The target is a PilZ domain-containing response regulator from Geobacteraceae.

Target sequence: MAYPKIMLVDDTRLILELEKSFLKLSHVDVVTAGNGAEALELIRKDPPDLIFMDMHMPVMDGIACCTELKADPFLCGIPVVMLTTAGKEEDRELAKAAGCDNFLTKPVDRRLFLDLARKYTNAVDRREQRLPCRLPALFLVGKAPAAGLVLDIGDGGVFVATKERLLLHQRLRLALYLEGERPVLLELKGWAAWLNEEGKRVHSSLPAGFGMEFLELGEEESAALKSYLASLRPEEPSAS

Starting nanobody, numbered sequentially along the chain: EVQLVESGGGLVQAGGSLRLSCVASGITISSGIMAWYRQPPGNERDWVATIWLSLIMSADSVKGRFTVSRDNAKNTLYLQMNSLEPEDTATYYCWDFLSDIWGQGTLVTVSS

Folding the sequences together gives this model.
Amino acid sequence: MAYPKIMLVDDTRLILELEKSFLKLSHVDVVTAGNGAEALELIRKDPPDLIFMDMHMPVMDGIACCTELKADPFLCGIPVVMLTTAGKEEDRELAKAAGCDNFLTKPVDRRLFLDLARKYTNAVDRREQRLPCRLPALFLVGKAPAAGLVLDIGDGGVFVATKERLLLHQRLRLALYLEGERPVLLELKGWAAWLNEEGKRVHSSLPAGFGMEFLELGEEESAALKSYLASLRPEEPSAS
Amino acid sequence: EVQLVESGGGLVQAGGSLRLSCVASGITISSGIMAWYRQPPGNERDWVATIWLSLIMSADSVKGRFTVSRDNAKNTLYLQMNSLEPEDTATYYCWDFLSDIWGQGTLVTVSS
């Protein structure tokens, strides 16, 4: 299954790097462009699923780019989020007239950025969403095993609460017993994608531990994870 | 309310065998992560073996000599120790991950 593609269009490299960093833990492909003309060229070759577009850029600005995208019957369905400056209502009116689907006010806030990404692509919502759980896990960081408690789980990774000290990007193997209708003991490979250290919390609501990203999932492992995740979700109510 | 009680330690000659037992109460051991550790005199605790479901792991220093097993009906974890060496002298502890409870330990002394 191909990852959804999110395009970031901005003439400022620092802003592009910031926005890319917000998507680091999401299972998406990111492509960048420095102006509207470059963006259009890339979009026509390989359309993205979502665009974050800065309004003011050299060569071709975001208004002109969005107008051309929305005029093209092949491309008009791509959601465009325009980055605007706070307090400039005229800019918002111009972006609305160009047909953009939503706005994001500078300076770019990580939470608001991800909320908008999630709104327009279900894969960001589904791929980044972790479900709470409480599963023992056994993992190897060398020859000796360590134990931990998995406190959230998704199709691409877990958060593991543990006293064990890991290094960022450390490779590891993890055994996890998925309970439910078809219980299974999975052995998974991955790496410590982020650390939640006792004195240096990334997420204050989680105990000490690490986020693990899975690698080399086979079809059987992927199917088992999907089945388990489905069993954790309550039955969907109508039109929620 | 969780208790682990080790037994079976004692004095044994090098090359001999012992079987340690760890009786659990307040938990069911059939599906939990459980382990044996040992603490040699004057040293820190060292990992010996871990059992979880079908997974069994042992430290390199004891592979081929020590075997961990459990009896679900008796709620008891075992450590079969063969070909004992003086460096195996230690207090042996069982440990349950979920409760983070240790037993009081059982002393094994291996004489040369």

All structures and binding outcomes here are computer predictions, not measurements.

The first round replaced three binder residues: I33W, L53R and F97D. I33 in CDR1 had rested on the target's P136, L138 and A147, L53 in CDR2 on Y177, and F97 in CDR3 on A147 and G148. Predicted binding went sharply downward, and the model could not place the variant reliably. Two new charges and a bulky ring probably suited this nonpolar surface poorly.

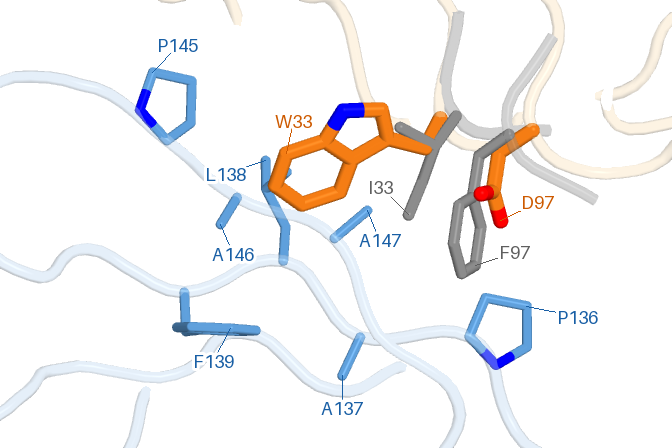
I33W and F97D overlaid on the parent's pose near target P136, L138 and A147, with old side chains gray, new ones orange and target residues blue. Here and below, any dashes link polar atoms that lie close in one sampled model; the description keeps to bonds found in a majority of the models.

Round two tried W52F and L53F in CDR2. W52 had covered the target's P136, A137, L138, A175, L176, Y177 and L185, beside L53 on Y177. The variant was predicted to bind more strongly and became the parent sequence. F52 gave up P136 and A137, but F53 added L185 and the binder's I33 reached A137. The two phenyl rings may have shared the hydrophobic patch more comfortably.

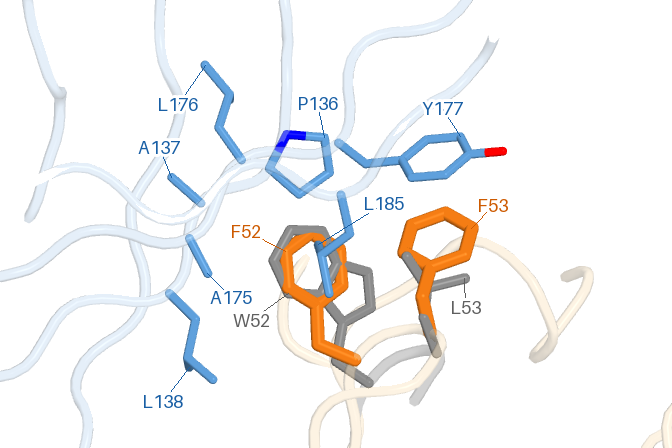
W52F and L53F with target L138, A175, Y177 and L185.

Next came F52W, S54E and L98F. F52 lay on the target's L138, A175 to Y177 and L185, while S54 grazed L185 and L98 in CDR3 brushed R134 and L149. Modelled binding deteriorated greatly against the parent sequence. No dependable pose emerged, leaving the roles of added bulk and charge unresolved.

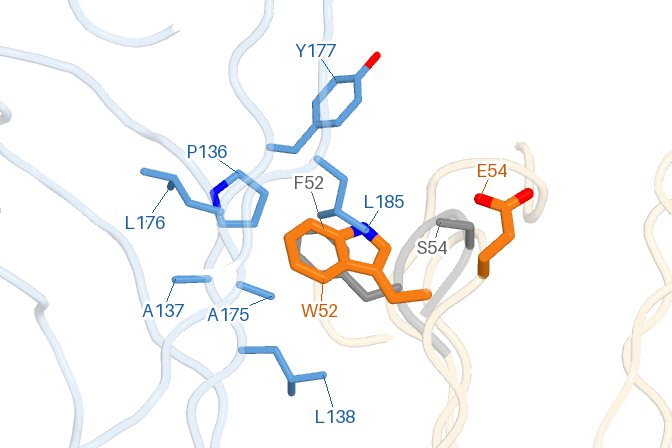
F52W and S54E with target L138, Y177 and L185.

Round four combined F52W and S54E with M57L and F97Q. M57 in CDR2 had touched the target's L140 and P145, and F97 lay over P136, A147 and G148. The computed outcome was a decline. W52 regained P136 and A137, and E54 leaned on L185, but L57 kept only P145 and Q97 only A147. The binder's I33 also lost P136 and A137, so the losses may have outweighed the gains.

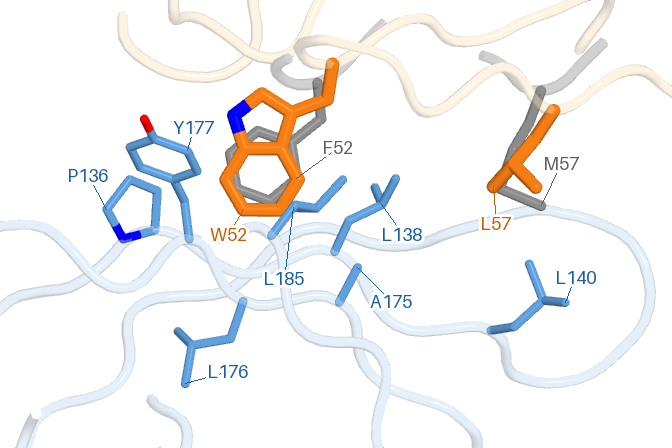
F52W and M57L with target L138, L140 and Y177.

Round five introduced I33T, F53D, L55F and L98F. I33 had covered the target's P136 to L138 and A147, and F53 its Y177 and L185. L55 in CDR2 skimmed L138, A175, L185 and E187, and L98 was still peripheral. Modelling suggested far poorer binding, with no trustworthy placement. Putting polar groups at two hydrophobic contacts was a plausible cause.

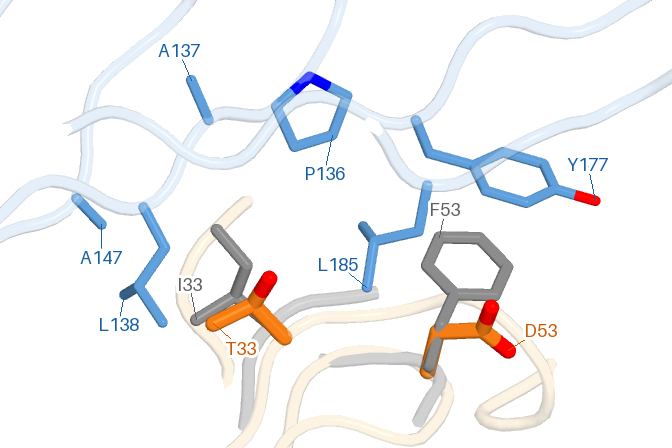
I33T and F53D overlaid on the parent's pose near target L138, Y177 and L185.

Round six changed only CDR3, with F97Q and L98F, where F97 had spanned the target's P136, A147 and G148 and L98 had grazed R134 and L149. The predicted direction was downward. Q97 kept A147 and hydrogen-bonded to the G148 backbone, while F98 found no lasting contact. The loop had apparently surrendered one ring's packing without finding a use for the other.

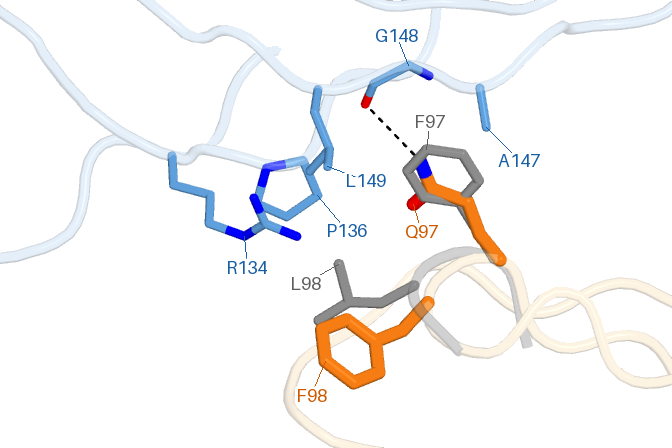
F97Q and L98F with target P136, A147 and G148.

Round seven paired F52W, on the patch around the target's L138 and Y177, with L98F at the rim by R134 and L149. The variant was expected to bind far less strongly than the parent sequence, and its pose was uncertain. The two enlargements were thus enough to reproduce round three's large drop without E54.

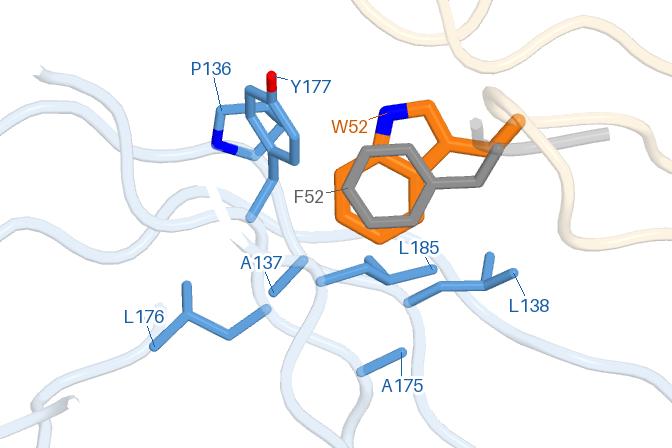
F52W with target P136, L138 and Y177.

Round eight repeated F52W and L98F and added G32K, at a CDR1 position that had no stable contact with the target. Predicted binding deteriorated against the parent sequence, though less than in round seven. W52 and F98 both reached the target's P136, and F98 also met A147 and G148, while the binder's I33 lost P136 and A137. These side chains may have been competing for space. K32 stayed clear of the target, so contacts did not explain the softer fall.

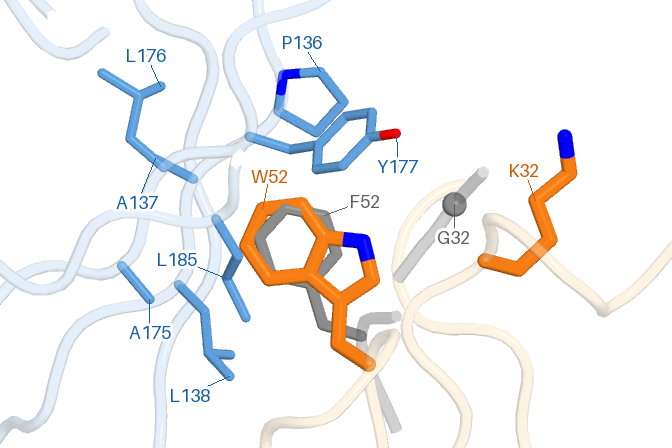
F52W and G32K with target P136, A137 and L138.

Round nine brought F52V and F97S, replacing the rings that lay on the target's L138 and Y177 and on its A147 and G148, respectively. The modelled result was a steep decline, without a credible pose. Shrinking both probably removed too much buried nonpolar surface.

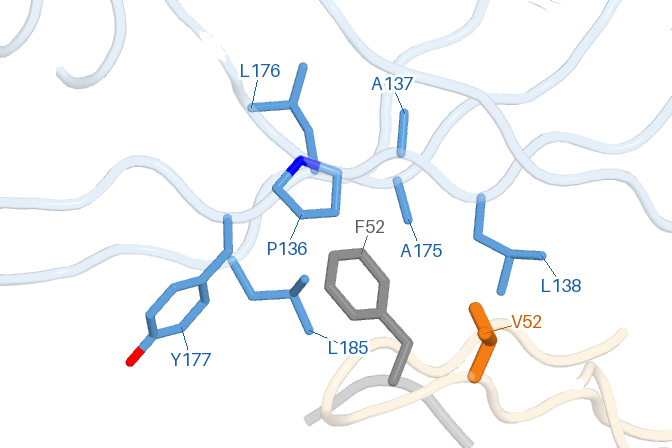
F52V with target L138, A175 and Y177.

In round ten, F52W on the main hydrophobic patch came with L55H, where leucine had lightly touched the target's L138, A175, L185 and E187. The calculations pointed to much poorer binding. W52 picked up P136 and A137 but lacked L185, and H55 only brushed L138. A more polar ring may have sealed this edge less well than leucine.

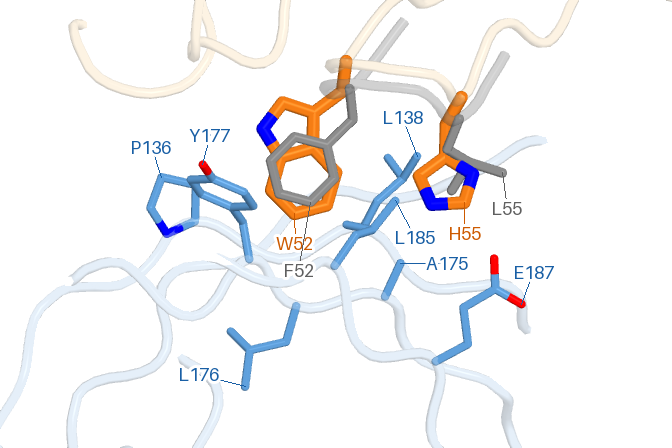
F52W and L55H with target L138, L185 and E187.

Round eleven tested I33L, F52W and F97Y. All three old residues had lain around the target's P136 to L138 stretch, with I33 and F97 also sharing A147. Predicted binding fell a long way, and no reliable complex formed. Each replacement was chemically conservative, but a snug cluster may not have tolerated altered branching and extra bulk together.

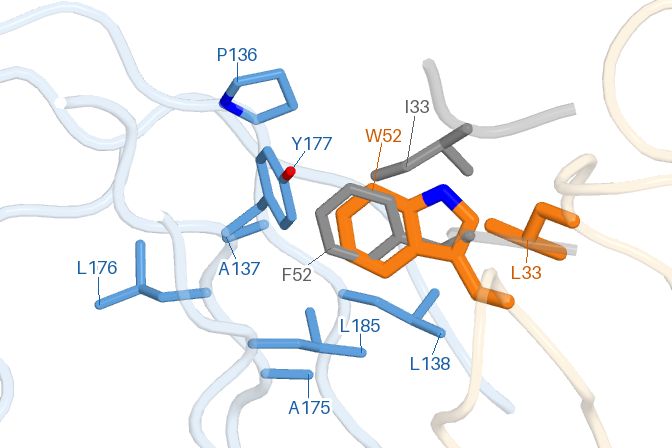
F52W and I33L with target P136, A137 and L138.

Round twelve made I33A, F97Q and S99G. I33 and F97 had both pressed on the target's P136 and A147, while S99 in CDR3 made no sustained contact. This variant was predicted to bind more strongly and took over as the parent sequence. A33 merely grazed L138, Q97 touched A147 and hydrogen-bonded to the G148 backbone, and G99 stayed off the target. The binder's F52 left Y177 and now met P136 and A137. Relief of crowding, perhaps with a more flexible CDR3, could explain the gain, though no replacement was tested alone.

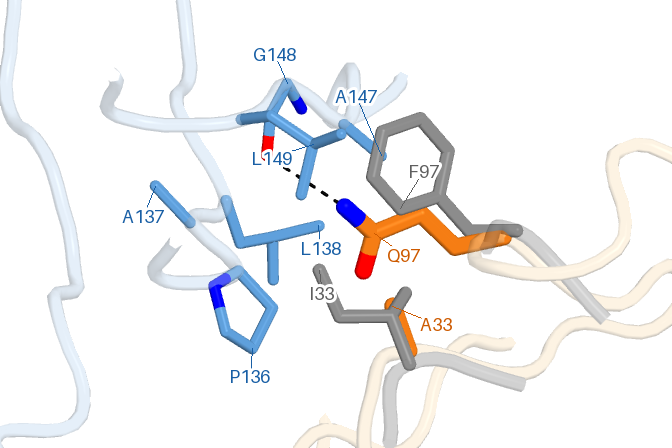
F97Q and I33A with target L138, A147 and G148.

A33S and T50L followed in round thirteen. A33 had skimmed the target's L138, and T50 in CDR2 had sat against it. Computed binding deteriorated severely relative to the new parent sequence. S33 still grazed L138, and L50 reached P145 as well, but the binder's M57 lost P145. Leucine may have displaced its neighbour, or serine's hydroxyl may have been costly beside a nonpolar residue.

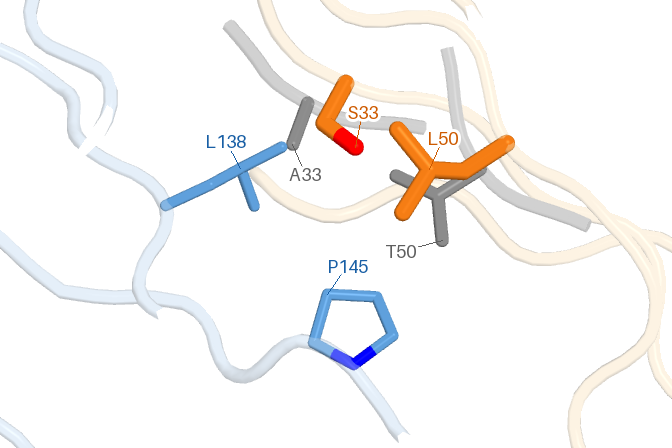
T50L and A33S with target L138 and P145.

Round fourteen applied S31Y, F52V, L55G and Q97N. S31 in CDR1 had brushed the target's P136, F52 had covered P136 to L138, A175 and L185, L55 had edged that patch, and Q97 had bonded to G148. The predicted outcome was a large decline with no convincing pose. Lost hydrophobic bulk and a shorter amide were both possible causes.

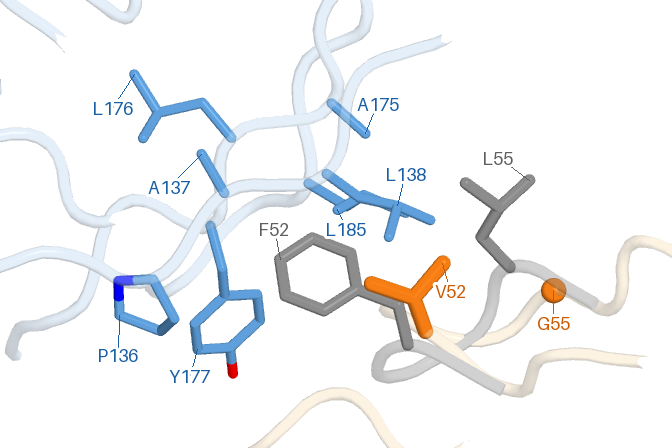
F52V and L55G overlaid on the parent's pose near target L138, A175 and L185.

Round fifteen kept just F52V and L55G, at the two positions sharing the target's L138, A175 and L185. Modelling again indicated far poorer binding and could not settle on a pose. This pair sufficed for a large drop, probably because valine and glycine left the patch uncovered.

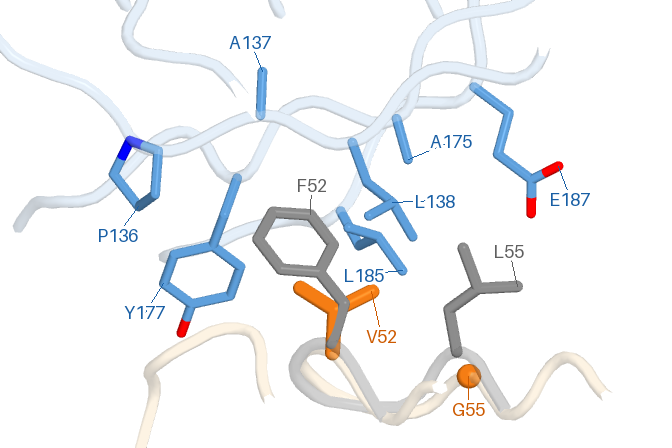
F52V and L55G overlaid on the parent's pose near target L138, L185 and E187.

Round sixteen brought together F52W, S54E, M57L and L98F. F52 had lain on the main patch, S54 had grazed the target's L185, M57 had touched L140 and P145, and L98 now rested on P136. Predicted binding moved upward, making this the parent sequence. W52 added L176 and Y177, E54 leaned on L185, L57 kept both contacts, and F98 spread over P136 to L138 and A147. The binder's T50 lost L138, and its D100 lost a salt bridge to the target's K163.

All four replacements had appeared in losing variants before. F98 now covered the very residues I33 once had, which suggests that round twelve had cleared room for the larger rings.

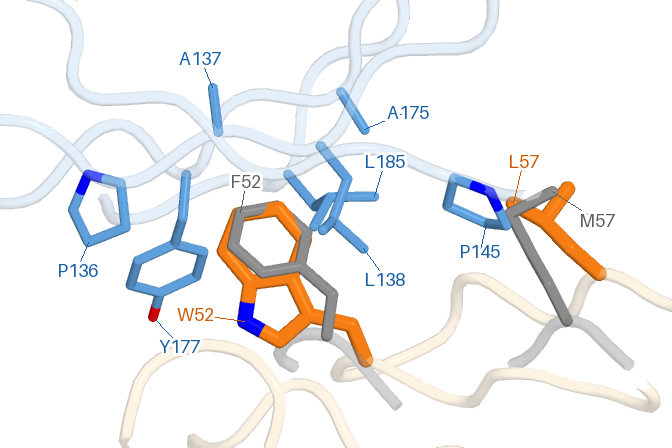
F52W and M57L with target L138, P145 and Y177.

Round seventeen tried S31T, F53L, S58Y and Q97P. S31 and S58 had no persistent target contacts, F53 lay on the target's Y177, and Q97 touched A147 and now hydrogen-bonded to the P145 backbone. The variant was expected to bind less strongly than the parent sequence. T31 and Y58 stayed off the target, L53 touched Y177 and L185, and P97 moved to L138. The binder's A33 lost L138 and its L57 lost P145. Proline cannot donate glutamine's hydrogen bond and may have reshaped CDR3, though the other replacements could have contributed.

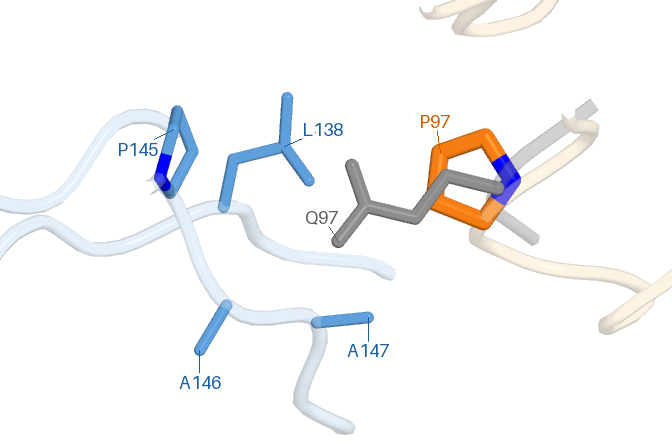
Q97P with target L138, P145 and A147.

The best design was therefore round sixteen's, carrying I33A, L53F, S54E, M57L, F97Q, L98F and S99G, with the original W52 restored. It had a confidently modelled interface and was predicted to bind far better than the starting nanobody.

Its sequence: EVQLVESGGGLVQAGGSLRLSCVASGITISSGAMAWYRQPPGNERDWVATIWFELILSADSVKGRFTVSRDNAKNTLYLQMNSLEPEDTATYYCWDQFGDIWGQGTLVTVSS

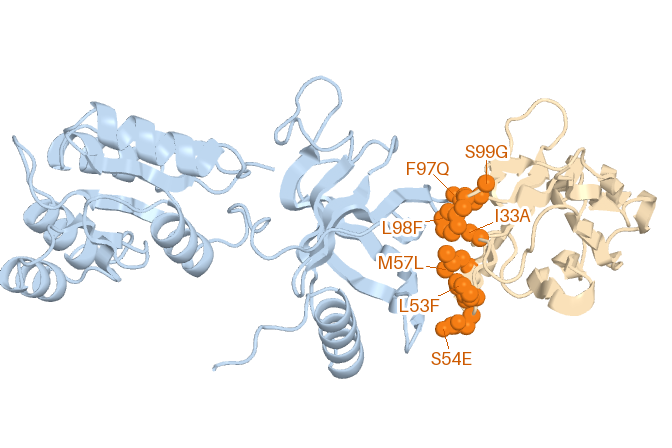
The whole final complex, with the target pale blue, the binder pale orange and side chains that differ from the start shown as orange spheres.

For this target, the predictions favor broad hydrophobic cover of the strands bearing P136 to L138, A175 to Y177 and L185. On the binder, that means an aromatic at 52, phenylalanine at 53 against target Y177, and leucine retained at 55. Tryptophan at 52 and phenylalanine at 98 were favored together only alongside small A33, Q97 and G99, with E54 and L57 also present. Along the target's K143 to A147 stretch, the favored design uses framework W47 and L57 for packing and Q97 for a backbone hydrogen bond, and it needs no salt bridge.

The predictions disfavored combinations that shrank 52 to valine, put charge at 53, placed serine or threonine at 33, enlarged 50, or added rings while I33 and F97 still filled the space. Because these replacements came in groups, the firmest lesson is to size neighbouring side chains together.